# Side-chain requirements for an antibody Fv against a bacterial 2Fe-2S ferredoxin

The site on this bacterial 2Fe-2S ferredoxin-type domain-containing protein poses a mixed chemical problem. A loop rich in glycine and cysteine exposes backbone and an arginine, while the neighbouring helix sets a methionine and a leucine among glutamates. A binder must cover the nonpolar surface without stranding the polar groups around it.

Target sequence: MPRVTYIQPDGASSEVEASRGDSVMSAAIAAGVPGIVADCRGGLTCATCHVFVDEEWLERVGEKEPEEEEMLELTAVPATECSRLSCQIVLVDELDGLVVTVPEEQE

Starting Fv: VH: QITLKESGPTLVKPTQTLTLTCTVSGFSVTSYFIHWIRQPPGKALEWLGVIYPRGSKRYNAAFMSRLTITKDNSKNQVVLTMNNMDPVDTATYYCARLELGKTHFDYWGQGTLVTVSS VL: DIQMTQSPSSLSASVGDRVTITCKASQDIDDNLAWYQQKPGKAPKLLIYDASTLQTGVPDRFSGSGYGTDFTFTISSLQPEDIATYFCQQNHNSRATFGQGTKLEIK

The predicted pose of the binder on its target:
Amino acid sequence: MPRVTYIQPDGASSEVEASRGDSVMSAAIAAGVPGIVADCRGGLTCATCHVFVDEEWLERVGEKEPEEEEMLELTAVPATECSRLSCQIVLVDELDGLVVTVPEEQE
Amino acid sequence: QITLKESGPTLVKPTQTLTLTCTVSGFSVTSYFIHWIRQPPGKALEWLGVIYPRGSKRYNAAFMSRLTITKDNSKNQVVLTMNNMDPVDTATYYCARLELGKTHFDYWGQGTLVTVSS
Amino acid sequence: DIQMTQSPSSLSASVGDRVTITCKASQDIDDNLAWYQQKPGKAPKLLIYDASTLQTGVPDRFSGSGYGTDFTFTISSLQPEDIATYFCQQNHNSRATFGQGTKLEIK
């Protein structure tokens, strides 16, 4: 079962055990991780599940699709090269130990 | 008044390319998502794809090899192109609007029936 | 793909009856479920979104409920103008799919 660490803006972290096939967004919501608003709940029509992927993990989460890149232009905290919409990261065993940072705000 | 209207040929021969135009009014294609959805006679609706406000696209995997969606912002139009039509592609074709932050289609065009027949 | 299965495929009821239609998703879609009405030869009309939120201008005899995989659509007191096909739609995975529809007729 893949585990994901969510780092809050104040540095606090929580480790969530997720099911294979869950998104990083879904795992966060199920575990009550603060700061993932997810207005469209995976529909890729909002920018409110924004996370920063830890540099060590960036290559392993895969590349953004063009439509995710377009939506990342609308994030409340400006996107960086490490930014993803967490609904687009599907958890598989290869991502066990994934680390993401939650932005200060989503709206 | 918000409207969407599909236009194009109603009869297409097998192997030909279908081109349909969705003309919208009451809103800008630069501010909303436009989807194409079809309904074969007596069957369920099938989602074909979407064009995003800034032009990014996503297609249903079953159709992506022969499907293209483009738009002309100045004309407020979205264009569906589907290659290599087959009789099983006979359907009513709709364009539909989706608002930023939403996951449902709030306005639909009236639809256009496209018959693919020899 | 997420499959949406409706029950029943067709239904005959009298004016004033309570009508219930169900929709089942092949996987958890939270509340990312909409209901549409489609009259013969017409485009679909949105009735309910986010499982239970009534679209503006829709009569309150229409309602929806559910979360996860099992969803219910209800007409509390059937009216003659409610003759139509009703169907559900999800967009939880950025790839919309639709139920096959329920044809509703008046006895």
């Amino acid at each position: 079962m893949p585990r994901v660490t969510y780092i809050q803006p104040d540095g606090a972290s929580s480790e969530v055990e997720a099911s294979r096939g869950d998104s990083v967004m879904s795992a966060a919501i199920a575990a009550g991780v603060p700061g993932i608003v997810a207005d469209c709940r995976g529909g890729l029509t909002c920018a409110t599940c924004h996370v920063f992927v830890d540099e060590e993990w960036l290559e392993r989460v895969g590349e953004k699709e063009p439509e995710e890149e377009e939506m990342l232009e609308l994030t409340a905290v400006p996107a960086t090269e490490c930014s993803r919409l967490s609904c687009q990261i599907v958890l598989v065993d290869e991502l066990d130990g994934l680390v993401v940072t939650v932005p200060e705000e989503q709206e | 008044q918000i409207t969407l209207k599909e236009s194009g040929p109603t009869l297409v021969k097998p192997t030909q390319t279908l081109t349909l135009t969705c003309t919208v009014s009451g809103f800008s294609v630069t501010s909303y998502f436009i989807h194409w959805i079809r309904q074969p006679p007596g069957k369920a609706l099938e989602w074909l794809g979407v064009i995003y406000p800034r032009g990014s696209k996503r297609y249903n995997a079953a159709f992506m090899s022969r499907l293209t969606i483009t738009k002309d912002n100045s004309k407020n139009q979205v264009v569906l192109t589907m290659n290599n039509m087959d009789p099983v592609d006979t359907a009513t074709y709709y364009c539909a609007r989706l608002e930023l932050g939403k996951t449902h289609f709030d306005y639909w065009g009236q639809g256009t029936l496209v018959t693919v027949s020899s | 793909d997420i499959q949406m299965t409706q029950s029943p495929s067709s239904l005959s009821a009298s004016v004033g009856d309570r009508v219930t239609i169900t929709c089942k998703a092949s996987q958890d879609i939270d509340d990312n479920l909409a209901w549409y009405q489609q009259k013969p030869g017409k485009a679909p009309k949105l009735l309910i979104y986010d499982a239970s939120t009534l679209q503006t201008g829709v009569p309150d005899r229409f309602s929806g409920s559910g979360y996860g995989t099992d969803f219910t659509f209800t007409i509390s007191s059937l009216q003659p103008e409610d003759i139509a096909t009703y169907f559900c739609q999800q967009n939880h995975n950025s790839r919309a799919t639709f139920g096959q529809g329920t044809k509703l007729e008046i006895k």

Numbering is sequential along each chain. Binder residues are labelled heavy or light, and unlabelled residues belong to the target. Each variant is built on and compared with the template, the best design so far, and its swaps are carried forward only where stated. All structures and outcomes are computed from models of the interface rather than measured.

## Heavy Phe33Tyr and Leu98Ile, light His92Thr and Ser94Phe

With these four swaps, predicted association deteriorates sharply. In the template, heavy Phe33 lies against Thr45 and Met71, heavy Leu98 touches Thr45, and light His92 and Ser94 hydrogen-bond to the backbone of Arg41 and Gly42, respectively. The variant has no reliable pose, and no single swap can be blamed.

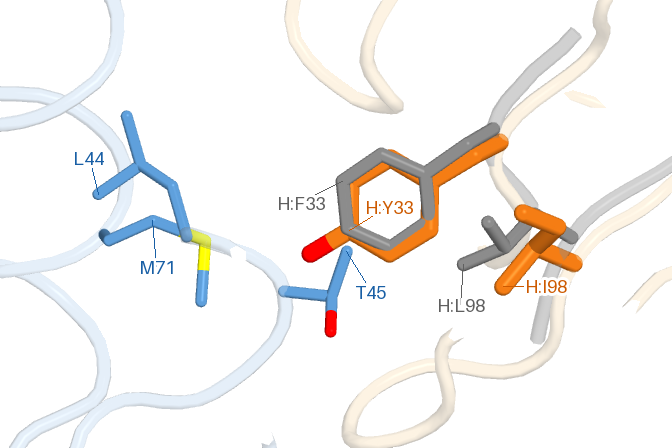
Heavy Phe33Tyr and Leu98Ile near Leu44, Thr45 and Met71, with old side chains gray, new ones orange and target residues blue. Each close-up shows one of several predicted models, with close polar atoms joined by dashes; the text counts only contacts that most of the models share.

## Heavy Phe33Thr

Heavy Phe33Thr behaves in the model as a severely compromised binder. Its placement is uncertain, but threonine is probably too short to span Thr45 and Met71 as the CDR-H1 ring does.

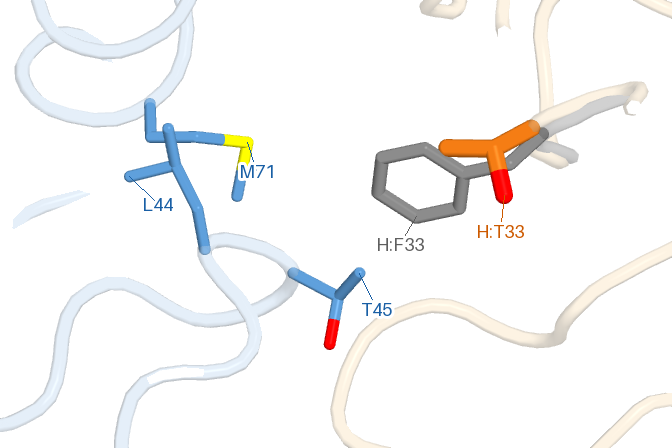
Heavy Phe33Thr laid onto the template's pose, with Leu44, Thr45 and Met71.

## Heavy Leu98Thr and Thr103Tyr, light Asp30Gln and Ser94Phe

The predicted outcome of these swaps is a large loss of affinity. Heavy Tyr103 adds hydrogen bonds to the Cys40 and Gly43 backbone, and light Phe94 trades a hydrogen bond for packing against Thr45. However, heavy Thr98 loses Thr45, light Gln30 only grazes Arg41, and heavy Lys102 and light His92 lose their bonds to the loop. The larger rings may disturb the loop's fit.

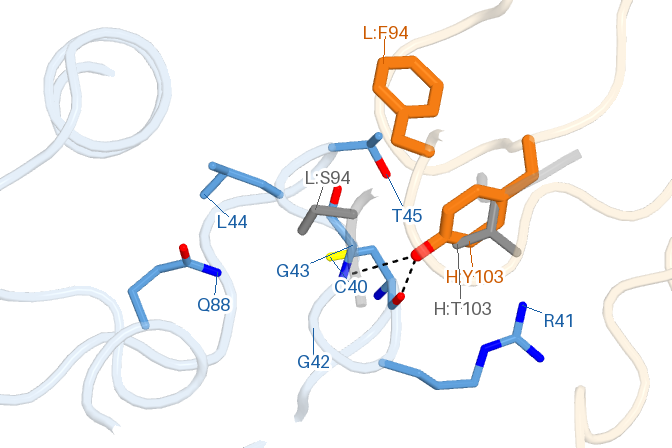
Heavy Thr103Tyr and light Ser94Phe with the Cys40 to Thr45 loop and Gln88.

## Light His92Leu

Predicted binding improves after light His92Leu. This CDR-L3 position gives up its hydrogen bond to the Arg41 backbone and rests on Gly42, whose lack of a side chain plausibly lets leucine approach closely. Elsewhere, heavy Arg58 gains a salt bridge to Glu65, light Asp30 bonds to Ser26, and light Asp50 packs against Arg41. The variant becomes the template.

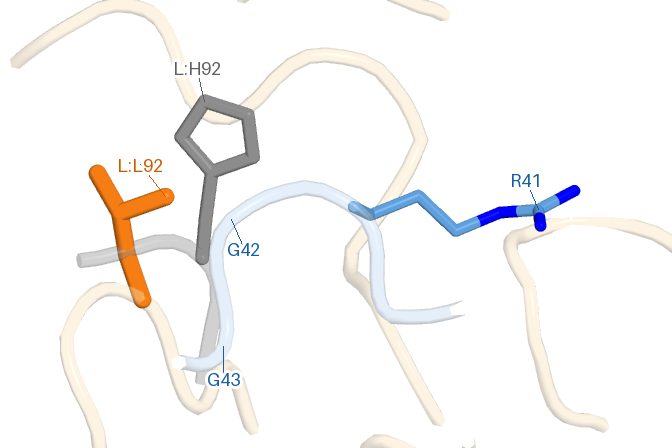
Light His92Leu beside Arg41, Gly42 and Gly43.

## Heavy Lys57Gly, Arg58Tyr and Gly101Glu, light Asp50Gly

The binder bearing these swaps is expected to engage far less tightly than the template. Heavy Tyr58 cannot keep the salt bridges to Glu65 and Glu67, nor light Gly50 the one to Arg41. Heavy Glu101 retains its backbone bond to Thr45 but brings a negative charge near Asp39. Poorer charge matching is a likely cause.

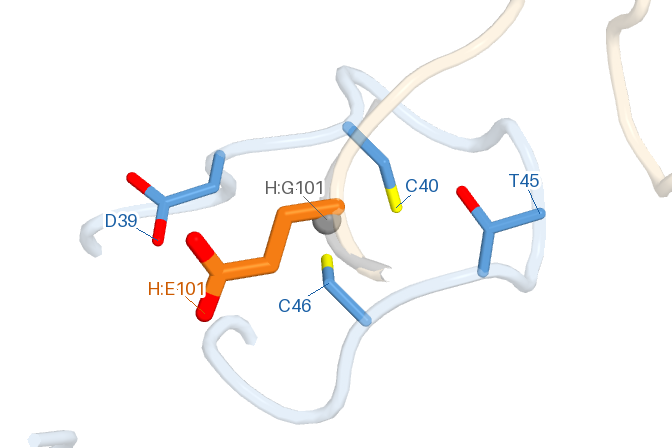
Heavy Gly101Glu with Asp39, Cys40, Thr45 and Cys46.

## Heavy Phe33Met and Pro53Lys

With this pair, modelled association deteriorates greatly. Heavy Met33 still contacts Thr45 and Met71, and heavy Lys53, like the proline, hardly reaches the target, so the contacts do not explain the loss. Replacing two rigid residues with flexible ones may loosen the binding loops.

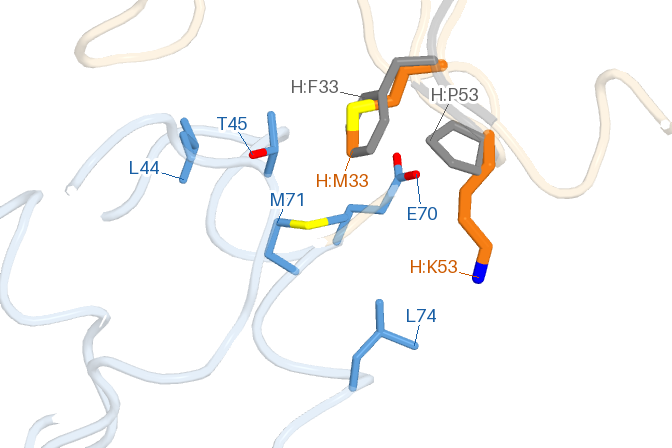
Heavy Phe33Met and Pro53Lys near Thr45, Glu70, Met71 and Leu74.

## Heavy Ser31Lys, Lys102Glu and Thr103Val, light Ser94Gly

This variant behaves as a weaker binder in the prediction. Heavy Val103 loses firm contact with Cys40, and light Gly94 keeps the backbone bond to Gly43 but lacks serine's additional one. Heavy Lys31 makes no lasting contact, and heavy Glu102 preserves its backbone bond to Thr45, although its charge may suit this acidic target poorly.

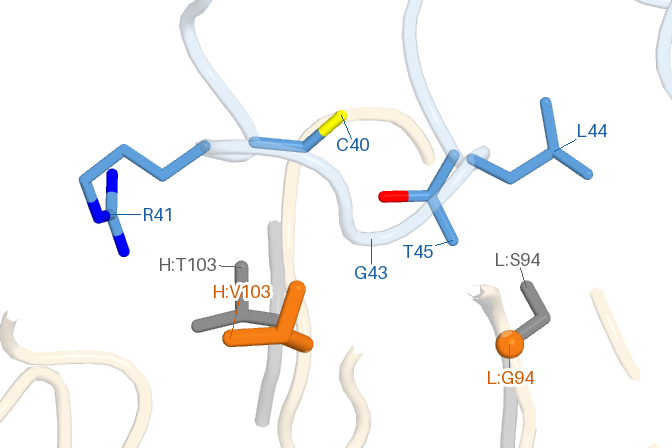
Light Ser94Gly and heavy Thr103Val with Cys40, Arg41, Gly43 and Thr45.

## Heavy Leu100Phe, light Asp30Thr

The prediction for these two swaps is essentially no change in affinity. Heavy Phe100 in CDR-H3 extends its packing from Leu74 to Thr45, Cys46 and Met71, while light Thr30 loses the Ser26 hydrogen bond. The effects may cancel, or both may be small.

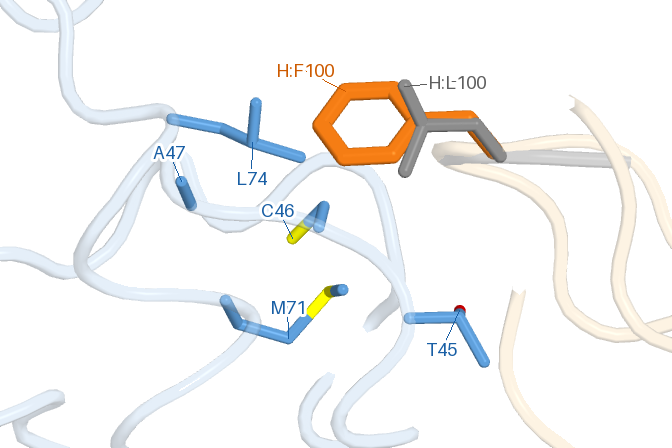
Heavy Leu100Phe among Thr45, Cys46, Met71 and Leu74.

## Heavy Tyr52Trp

Computed binding is about the same after heavy Tyr52Trp. Like tyrosine, tryptophan at this CDR-H2 position bonds to the Leu44 backbone and covers Glu67, Glu70 and Met71, suggesting that either ring serves. It adds packing against Leu44, while light Asp30 and Asn32 each lose a hydrogen bond.

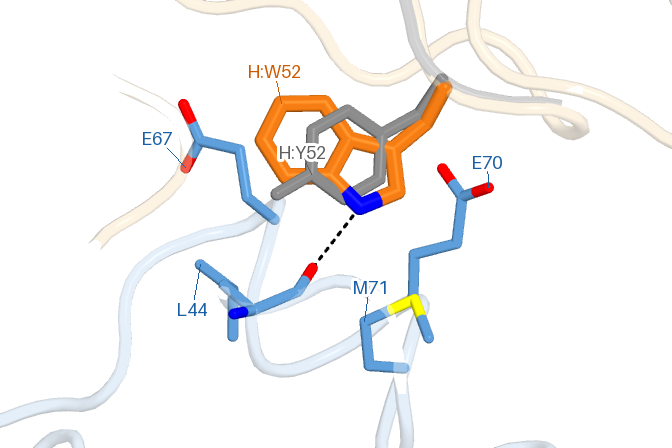
Heavy Tyr52Trp with Leu44, Glu67, Glu70 and Met71.

## Heavy Leu98Val

The binder bearing heavy Leu98Val is predicted to engage about as tightly as the template. The shorter side chain only brushes Thr45, so that packing seems dispensable, though new bonds from heavy Ser56 to Pro66 and light Asn32 to Cys40 may compensate.

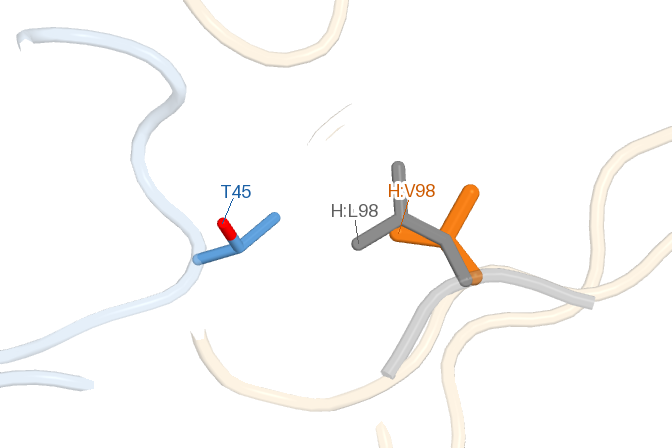
Heavy Leu98Val beside Thr45.

## Heavy Phe33Arg and Lys102Glu

With these swaps, predicted association falls steeply, and no dependable pose emerges. Arginine would put a charge where the ring meets Thr45 and Met71, which is probably costly, but the charge reversal at heavy position 102 may contribute.

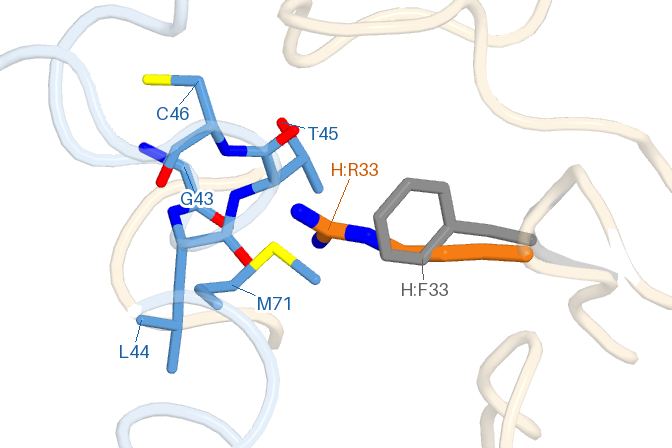
Heavy Phe33Arg laid onto the template's pose, with Leu44, Thr45 and Met71.

## Heavy Tyr52Ala and Thr103Ser, light Asp30Trp and Asp50Asn

This variant is modelled as a much poorer binder. Heavy Ala52 surrenders nearly all the ring's contacts, and light Asn50 replaces the Arg41 salt bridge with a hydrogen bond. Light Trp30 spreads over Met25, Ser26 and Arg41, and heavy Ser103 bonds to the Cys40 backbone, apparently without making up the deficit.

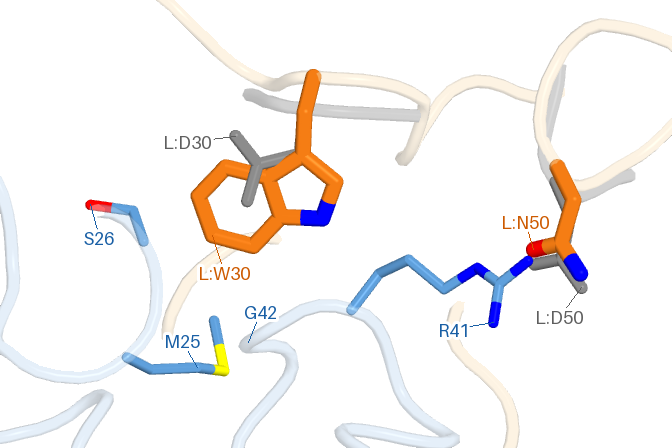
Light Asp30Trp and Asp50Asn with Met25, Ser26, Arg41 and Gly42.

## Heavy Arg54Lys and Arg58Gly

The expected outcome of this pair is little change in affinity. Heavy Lys54 reproduces arginine's contacts with Glu70 and its salt bridge to Glu73. Heavy Gly58 loses two salt bridges, but light Arg95 now pairs with Glu67, perhaps offsetting the loss.

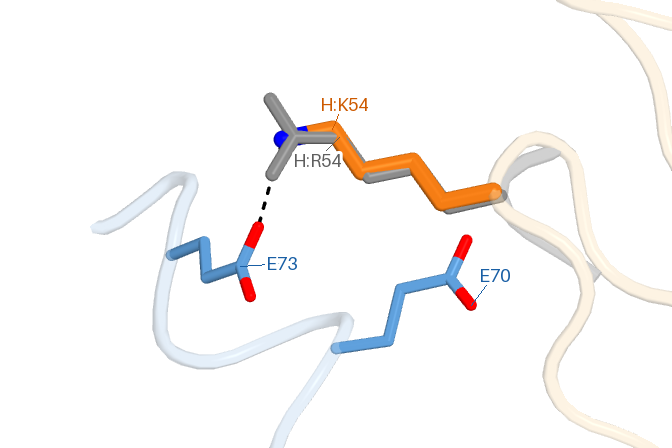
Heavy Arg54Lys with Glu70 and Glu73.

## Heavy Tyr52Asn, Arg54His, Gly55Arg and Gly101Val

Predicted binding is greatly reduced after these swaps. Without a trustworthy pose, the cause is conjectural: they remove the ring covering the helix, endanger the Glu73 salt bridge, and replace two glycines that may permit tight turns.

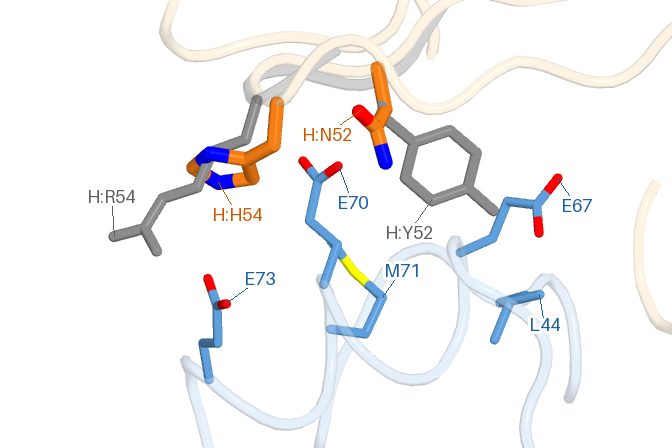
Heavy Tyr52Asn and Arg54His laid onto the template's pose, with Leu44, Glu67, Glu70, Met71 and Glu73.

## Heavy Tyr52Val and Leu100Ile

The binder bearing this pair is computed to engage far less tightly than the template, and it cannot be placed reliably. Valine probably lacks the reach to cover Glu67, Glu70 and Met71, although its effect is not separated from that of heavy Ile100.

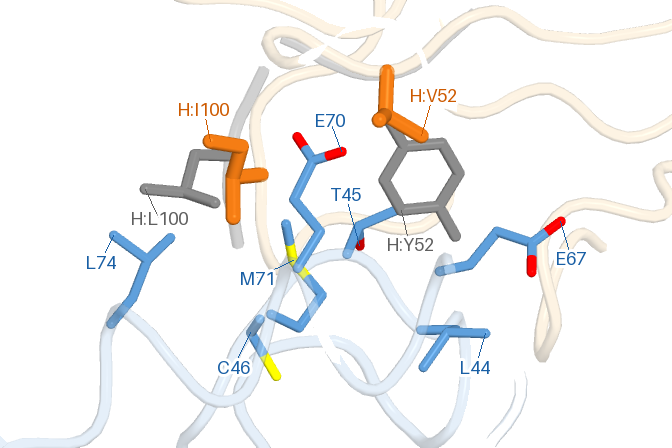
Heavy Tyr52Val and Leu100Ile laid onto the template's pose, with Leu44, Glu67, Glu70, Met71 and Leu74.

## Heavy Arg58Lys, light Asp30Ser

With these two swaps, predicted association improves. Their own contacts do not explain why: heavy Lys58 still lies against Glu67 but forms neither salt bridge, and light Ser30 loses the Ser26 bond. The gain may be indirect, since light Asn32 adds hydrogen bonds to Arg41 and the Cys40 backbone, and light Ser94 adds one to the Leu44 backbone. Both swaps enter the template.

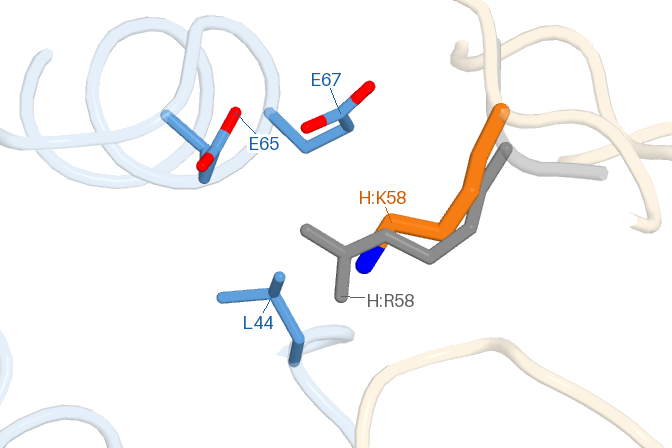
Heavy Arg58Lys with Leu44, Glu65 and Glu67.

## Heavy Tyr52Phe and Leu100Ile, light Asn91Leu and Ser94Gly

This variant behaves as an improved binder in the model. Heavy Phe52 exchanges the Leu44 hydrogen bond for packing and keeps its helix contacts, while light Leu91 settles onto Gly43. Heavy Ile100 retains Leu74 but releases Met71, and light Gly94 keeps only its backbone bond to Gly43. Nonpolar cover of the loop may outweigh the lost bonds, though no swap is isolated. All four are kept.

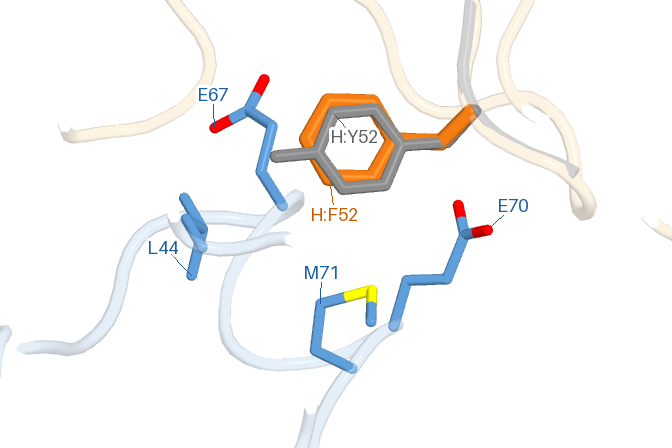
Heavy Tyr52Phe with Leu44, Glu67, Glu70 and Met71.

## The accumulated swaps and what the site favors

The best design carries heavy Tyr52Phe, Arg58Lys and Leu100Ile with light Asp30Ser, Asn91Leu, His92Leu and Ser94Gly. Its interface is modelled with confidence, and its predicted binding is far better than that of the starting Fv.

Final Fv: VH: QITLKESGPTLVKPTQTLTLTCTVSGFSVTSYFIHWIRQPPGKALEWLGVIFPRGSKKYNAAFMSRLTITKDNSKNQVVLTMNNMDPVDTATYYCARLEIGKTHFDYWGQGTLVTVSS VL: DIQMTQSPSSLSASVGDRVTITCKASQDISDNLAWYQQKPGKAPKLLIYDASTLQTGVPDRFSGSGYGTDFTFTISSLQPEDIATYFCQQLLNGRATFGQGTKLEIK

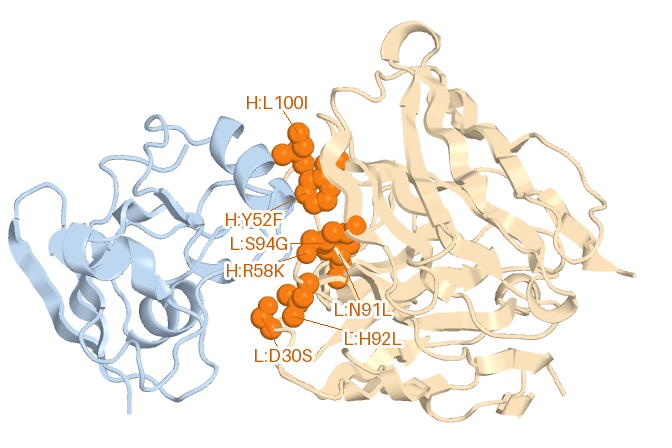
The final complex, with the target pale blue, the binder pale orange and side chains that differ from the start as orange spheres.

The predictions favor two aromatic anchors around Met71. Heavy position 33 appears to need phenylalanine, since every variant replacing it fares far worse, although only threonine is tested alone. Heavy position 52 accepts phenylalanine, tyrosine or tryptophan, whereas all variants with smaller residues there, each alongside other swaps, fare badly.

On the target's loop, the models favor leucine at light position 92, and possibly 91, over Gly42 and Gly43. They retain backbone bonds from heavy Gly101 and Lys102 to Thr45, and from light Asn93 and Gly94 to the two glycines. Opposite charges remain paired, with light Asp31 and Asp50 at Arg41 and a basic residue at heavy position 54 facing Glu73.

Heavy positions 58, 98 and 100 and light position 30 tolerate some variation. The predictions argue against shrinking or charging the anchors, placing an acid beside Asp39, and assuming that additional contacts alone mean tighter binding.